# A minibinder against an isochorismatase family protein

The target was an isochorismatase family protein from Alphaproteobacteria.

Target sequence: MALLDPGASCLLFIDFDETSPGITPEAPVVGAAHQEVLSKAVELSIPAFVSFMASKEHERSSSPLDRLIPKEARLQRSVINPWKDDRLRQTISEQRRHCLILAGGWPEGSLAQAALGALGEAYDVYVLFDLCNGLLDLQNSPVAARLMQAGVVPLTARQLILEWTDAAGTT

Starting binder, 81 residues: SRYDIREFRGLDPAEAFAVLIQIIFELDALDDDDSDEARELRAALRELLRVIEYFEENPEDSHLFDSPLARALIRAAKEVV

Folding the sequences together gives this model.
């Protein structure tokens, strides 16, 4: 695969709210790297979406990502697998961007299922392993191994920003 | 406050949004909505919104302000101040 093109890129953040099975209150998952990715997406006009499951308690338990993303780009679903949600699939398809960049709070669950689902629909799928708990520990992550074996491209947030910056013609 | 609001007028539009995102993340991380730190962050965010409004009013309008993400950020900031 070639270097990432911002004009072909679409961001999807999956299950970063406090109700996610992979998130604990003691270990916040959303931080500086998410800020940097979101800032670059604003600069380069890259569409960003959030996918999350229905919640009994929602506003105080949501992450800053949920509040910063446009209302129409906040995609609530009732199923674990985001790629079994027709509205999500259609919304992403309507962006007409073939490079899908994912990060998720539940790597072995919804994140992996979305990544594998999107690969089945001919997307070039990239996952920000440093924004997915445990995926950077490649030797001890069967999830990371499965995703890479399937053809998911691992990135870090910094590598993503560097590739986007180069393609935009700035240093 | 770690923000020198006198420097906000020297930012370009992309830099202003980056600082806006950062302030919102910092506010979200605070447990105490009434702390001195929270009040200082909101004051900084209010000044930043005035700077962003100034950019929107100039004829050399940046295409950044037409993006749905940029507009959502402005709305999110207004809800927090």
């Amino acid at each position: 695969m070639a270097l990432l093109d911002p004009g072909a890129s679409c961001l999807l953040f999956i299950d970063f709210d406090e109700t996610s099975p992979g998130i604990t209150p003691e270990a916040p998952v959303v931080g500086a790297a998410h800020q940097e990715v979101l800032s670059k997406a604003v600069e380069l006009s890259i569409p960003a979406f959030v996918s999350f499951m229905a919640s009994k308690e929602h506003e105080r338990s949501s992450s800053p990502l949920d509040r910063l993303i446009p209302k129409e780009a906040r995609l609530q679903r009732s199923v674990i697998n985001p790629w079994k949600d027709d509205r999500l699939r259609q919304t992403i398809s309507e962006q007409r961007r073939h490079c899908l960049i994912l990060a998720g709070g539940w790597p072995e669950g919804s994140l992996a299922q979305a990544a594998l689902g999107a690969l089945g629909e001919a997307y070039d799928v990239y996952v920000l392993f440093d924004l997915c708990n445990g995926l950077l520990d490649l030797q001890n992550s069967p999830v990371a191994a499965r995703l890479m074996q399937a053809g998911v491209v691992p990135l870090t947030a910094r590598q993503l920003i560097l590739e986007w910056t180069d393609a935009a013609g700035t240093t | 406050s770690r923000y020198d609001i006198r420097e906000f007028r020297g930012l370009d539009p992309a830099e202003a949004f980056a600082v806006l995102i950062q302030i919102i993340f910092e506010l979200d991380a605070l447990d105490d909505d009434d702390s001195d730190e929270a009040r200082e962050l909101r004051a900084a965010l209010r000044e930043l919104l005035r700077v962003i409004e100034y950019f929107e009013e100039n004829p050399e309008d940046s295409h950044l302000f037409d993006s749905p993400l940029a507009r959502a950020l402005i709305r999110a900031a207004k809800e927090v101040v």

The site was largely helical, with nonpolar Leu38, Val42, Pro64 and Leu68 among polar Gln35, Glu43 and Arg67. The binder faced it mainly with helices 2 and 4. All structures and binding changes were computed predictions, unconfirmed by measurement. Each candidate was built on the working design, the best up to that point.

## Helix 2 and the start of helix 4

The first candidate combined Ala14Pro and Gln22Arg in helix 2, where Ala14 rested against target Glu43 and Gln22 grazed target Gln35. The pair likely made a tighter binder and was carried forward. Both new residues kept those partners, while binder Leu69 lost target Ile69, so the contacts did not explain the gain.

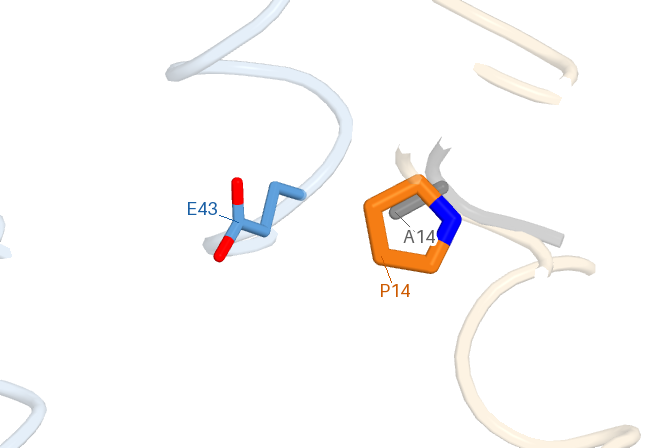
Ala14Pro beside target Glu43, with the old side chain gray, the new one orange and the target blue. Each close-up shows one of several predicted models, with close polar atoms joined by dashes; the discussion ignores those that don't recur across predictions.

Ile21Ala and Phe25Ala shortened two helix 2 residues: Ile21 lay against target Gln35, Leu38 and Ser39, and Phe25 against target Val30, Gln35, Pro64 and Leu68. Calculations indicated that this strongly disfavored complex formation. No reliable binding arrangement emerged, probably because alanines buried too little nonpolar surface.

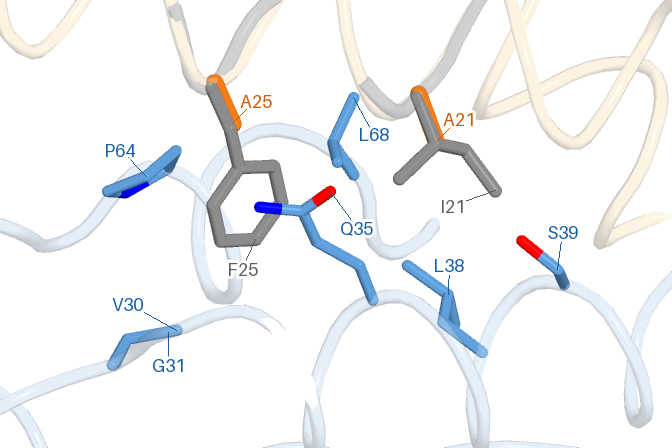
Ile21Ala and Phe25Ala overlaid on the earlier pose, near target Gln35, Leu38, Pro64 and Leu68.

Ala18Asn and Pro68Phe changed residues in helices 2 and 4 that brushed target Ser39 and Pro70, respectively. The binder's predicted hold loosened sharply. Its placement became uncertain; larger side chains may not have fitted these margins.

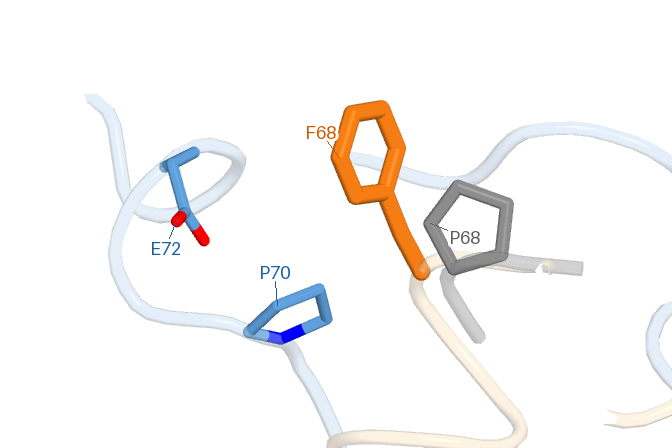
Pro68Phe near target Pro70 and Glu72.

Ile21Phe and Phe25Leu moved the aromatic ring from the position facing target Pro64 to that facing target Leu38. The exchange severely impaired modelled binding. No convincing complex remained, suggesting that shape mattered as well as hydrophobicity.

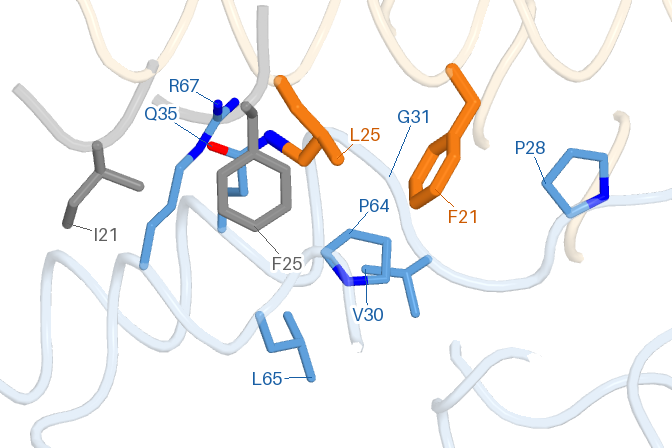
Ile21Phe and Phe25Leu with target Val30, Gln35, Pro64 and Leu65.

Pro14Arg alone replaced the proline resting on target Glu43. It likely made a much looser binder. Despite the prospect of a salt bridge, the binder found no dependable position, so this spot may suit a compact residue.

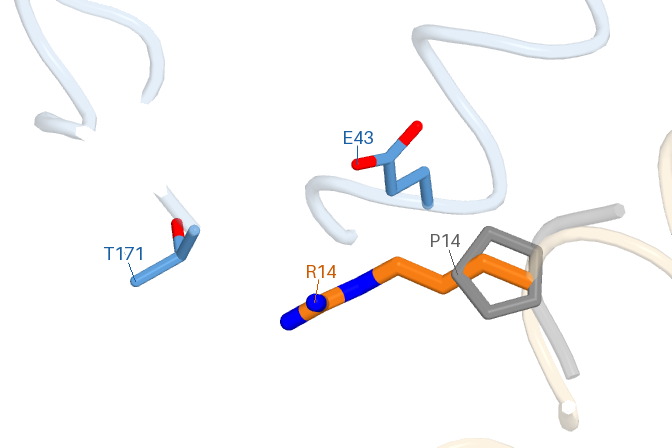
Pro14Arg with target Glu43 and Thr171.

Ser67Pro and Pro68Leu altered the entry to helix 4, where loop residue Ser67 touched target Ser45 and Pro68 skimmed target Pro70. Calculations indicated that the pair strongly disfavored association. Pro67 made no lasting contact, and the new leucine only grazed target Pro70 and Glu72. Binder Phe17 lost target Val42, while Ile21 traded target Gln35 and Ser39 for Val42, suggesting that relocating the rigid proline shifted the binder.

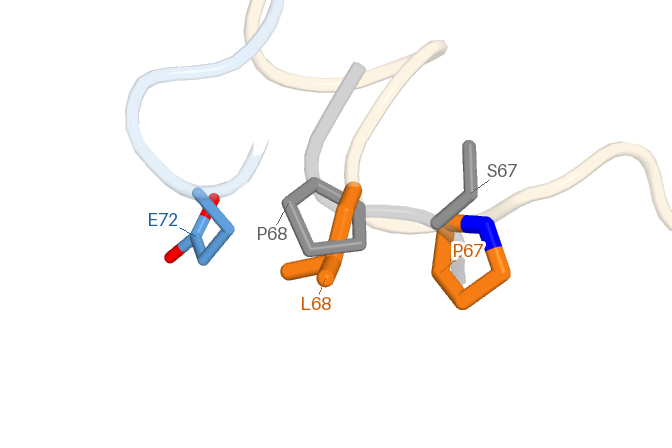
Ser67Pro and Pro68Leu near target Glu72, with the old binder overlaid on the new pose.

## The paired faces of helices 2 and 4

Phe25Ala removed the ring spanning target Val30 to Leu68, and Ala76Asn enlarged a helix 4 residue lightly touching target Arg67 and Leu68. The predicted hold loosened. Ala25 retained only target Gln35, while Asn76 lay against target Arg67 and hydrogen-bonded to its backbone. That bond, with new packing by binder Ile21 and Ile24, may have partly offset the missing ring.

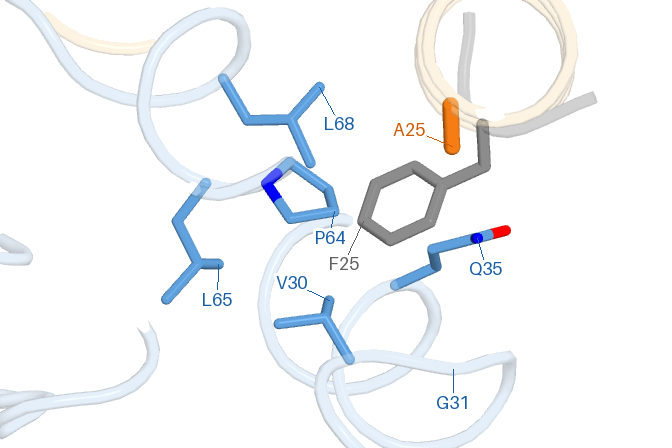
Phe25Ala among target Val30, Gln35, Pro64 and Leu68.

Arg22Lys exchanged the residue grazing target Gln35. It left modelled binding about the same, and Arg22 stayed. Lysine kept the faint contact and positive charge, which probably made the two interchangeable.

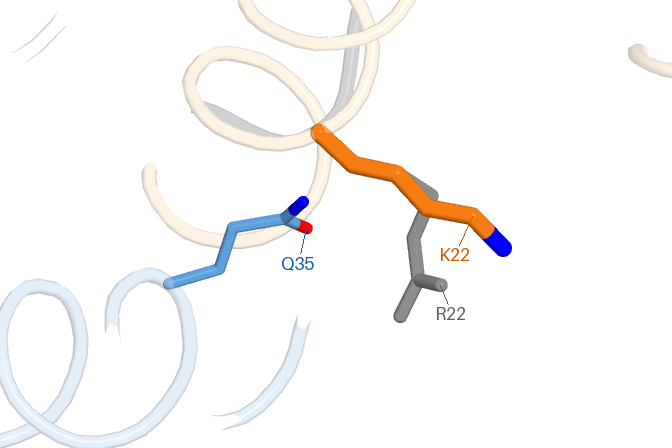
Arg22Lys beside target Gln35.

Leu73Ile reshaped a helix 4 side chain seated against target Val42 and Leu68. It likely made a tighter binder and joined the working design. Ile73 kept only target Leu68, but binder Leu69 regained target Ile69. Branching nearer the backbone may have let neighboring side chains settle better.

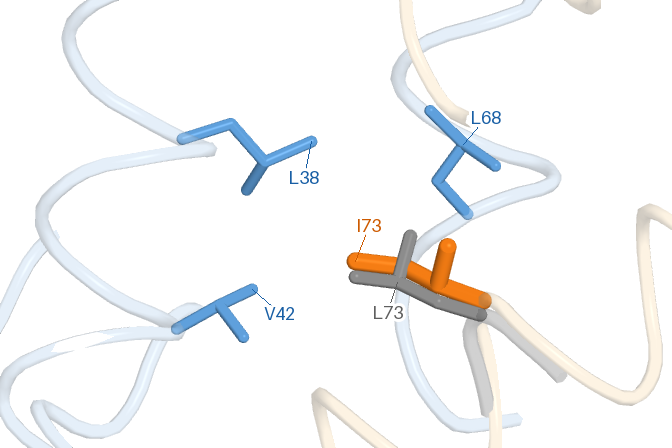
Leu73Ile with target Leu38, Val42 and Leu68.

Arg22Glu reversed the charge near target Gln35, and Ile73Leu restored leucine against target Leu68. Calculations indicated that the pair strongly disfavored complex formation. Leu73 recovered target Val42, and Glu22 still grazed Gln35. The loss seemed larger than undoing the previous gain would explain, hinting at a cost from glutamate that the contacts did not reveal.

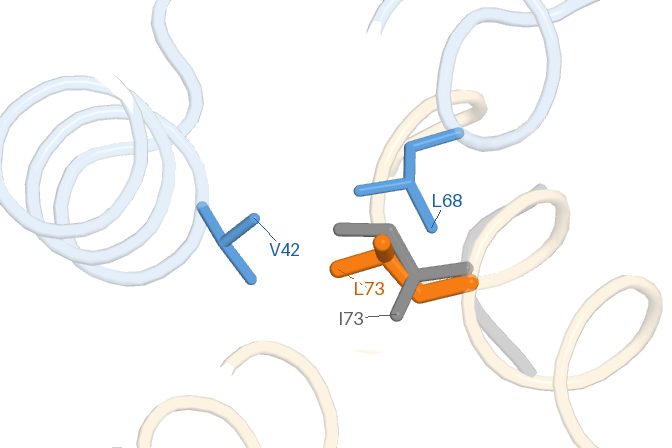
Ile73Leu with target Val42 and Leu68.

Phe17Arg and Phe25Gln replaced the helix 2 rings covering target Val42 and the patch around target Pro64, respectively. The predicted hold weakened greatly. No credible bound arrangement emerged, plausibly because polar groups are costly to bury against nonpolar surfaces.

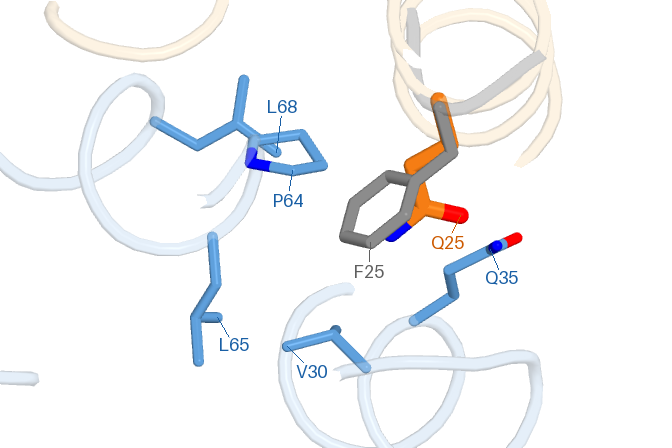
Phe25Gln overlaid on the earlier pose, near target Val30, Gln35, Pro64 and Leu68.

Ile21Phe and Phe25Ala changed two residues that by then both touched target Gln35 and Leu68. The combination badly impaired modelled binding. The binder could not be placed reliably; a ring at position 21 apparently could not stand in for one at 25.

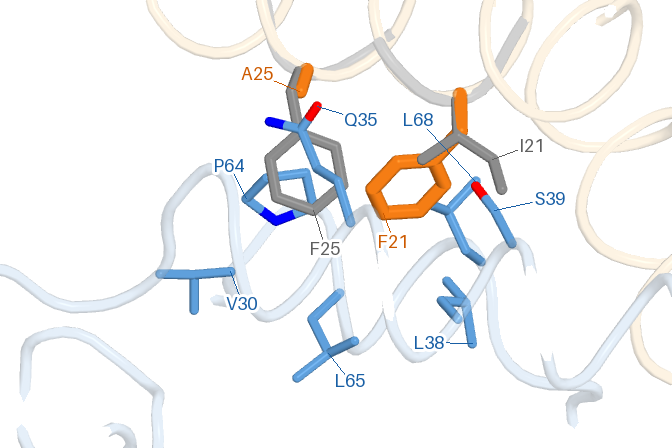
Ile21Phe and Phe25Ala overlaid on the earlier pose, near target Gln35, Leu38, Pro64 and Leu68.

## Helix 4 and the interface rim

Leu64Ile altered a loop residue touching target Glu43, and Ala72Ser a helix 4 residue touching target Pro70. Together they likely made a tighter binder, and both were kept. Ile64 now met target Val42, while Ser72 retained Pro70 and hydrogen-bonded to the backbone of target Leu68 and Ile69. Either change could have helped, apparently outweighing a new like-charge approach between binder Arg75 and target Arg74.

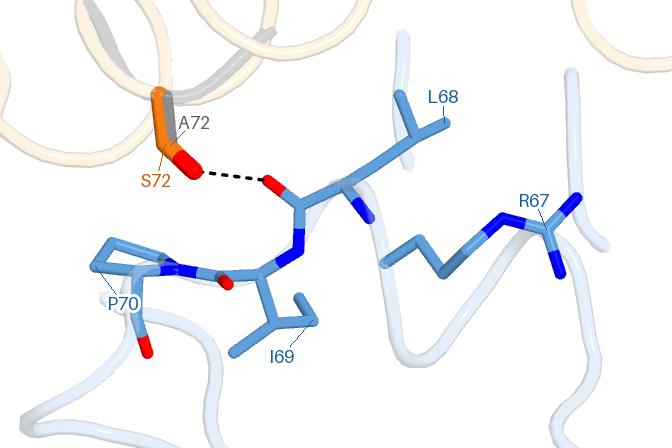
Ala72Ser with target Leu68, Ile69 and Pro70.

Ser72Asp replaced that hydrogen-bonding serine, and Ala76Pro the alanine near target Arg67 and Leu68. Calculations indicated that association was heavily disfavored. Asp72 kept target Pro70 but lost the backbone bonds, Pro76 only grazed target Arg67, and binder Leu69 lost target Leu38 and Ile69. Aspartate lacks serine's hydroxyl donor and proline can distort a helix, so either might have been responsible.

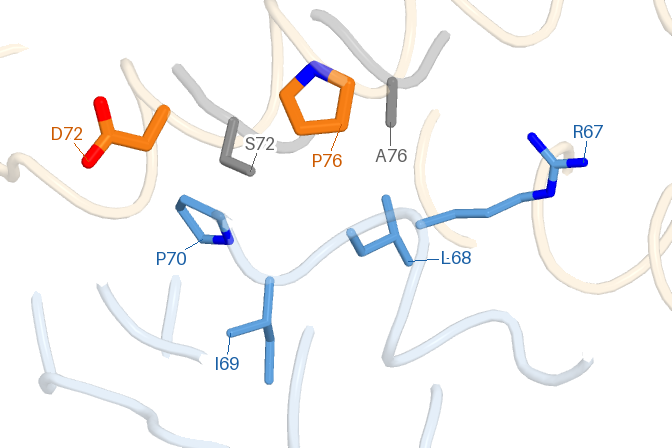
Ser72Asp and Ala76Pro with target Arg67, Leu68, Ile69 and Pro70.

Phe25Val shrank the ring, which by then also reached target Leu65, while Ala70Met lengthened a helix 4 residue brushing target Val42. The predicted hold loosened markedly. Met70 settled against Val42, but Val25 kept only target Gln35, and binder Ile21 lost target Leu68. Valine was probably too short to span the patch.

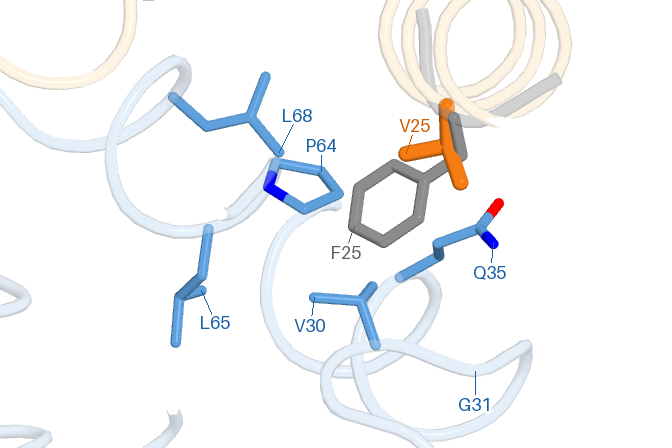
Phe25Val among target Val30, Gln35, Pro64, Leu65 and Leu68.

Arg6Glu changed a helix 1 residue without lasting target contact, and Asp28Ala a helix 2 residue that touched target Pro64 and formed a salt bridge with target Arg67. The pair hardly altered modelled binding and was not kept. Glu6 remained unengaged, and Ala28 retained Pro64 without the bridge, which perhaps contributed little.

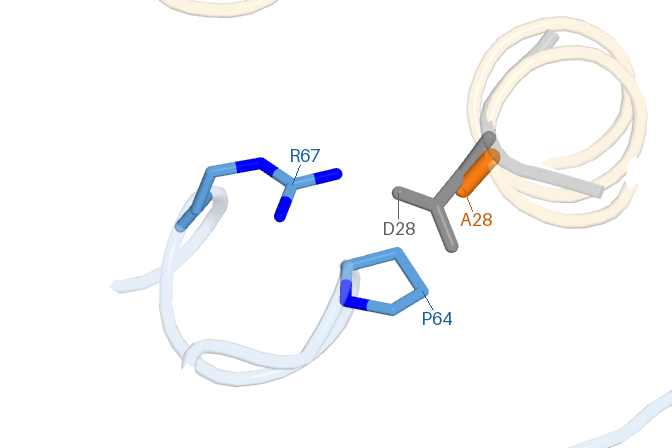
Asp28Ala with target Pro64 and Arg67.

Ala18Ser and Ala76Gln replaced alanines lying lightly against target Ser39 and against target Arg67 and Leu68, respectively. The binder was likely neither tighter nor looser, and the working design stood. Ser18 still grazed Ser39, Gln76 leaned on target Leu68, and binder Arg75 no longer approached target Arg74. These margins seemed to tolerate some neutral polar residues.

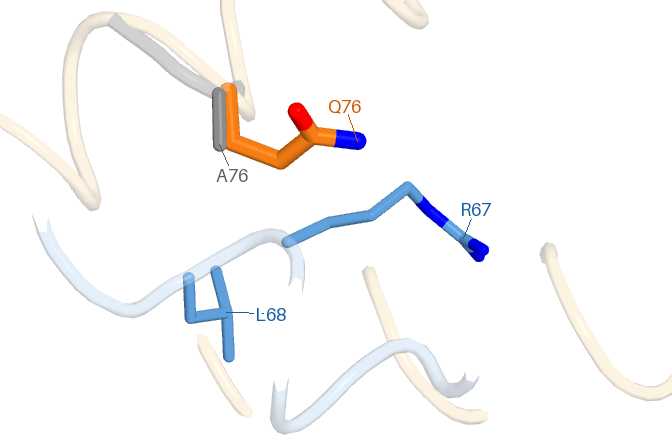
Ala76Gln with target Arg67 and Leu68.

## The whole interface

The best design carried Ala14Pro, Gln22Arg, Leu64Ile, Ala72Ser and Leu73Ile. It was predicted to bind far better than the starting binder, with a confidently modelled interface.

Final sequence: SRYDIREFRGLDPPEAFAVLIRIIFELDALDDDDSDEARELRAALRELLRVIEYFEENPEDSHIFDSPLARSIIRAAKEVV

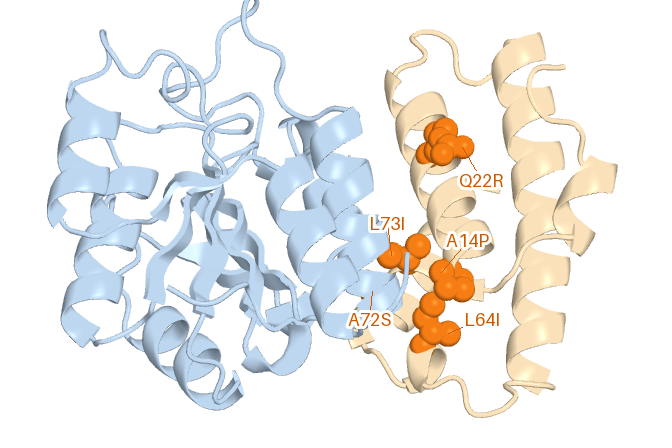
The final complex, with the target pale blue, the binder pale orange and side chains differing from the start as orange spheres.

The predictions favored a closely fitted nonpolar face: binder Phe17 on target Val42, Ile21 across target Leu38 and Leu68, and Phe25 spanning target Val30, Pro64 and Leu68, supported by binder Ile24 and Leu69. Isoleucine was preferred to leucine at binder position 73. At the rim they favored a compact residue at 14, a positive one at 22, isoleucine at 64 and a small hydrogen-bond donor at 72, though these gains came in pairs. The salt bridge from binder Asp28 appeared dispensable.

The predictions disfavored arginine at binder position 14 and every candidate that replaced Phe17, Ile21, Phe25 or Pro68, put an acid at 22 or 72, or put proline at 76. Apart from Pro14Arg, each of those came with a second substitution, so their separate costs remained uncertain.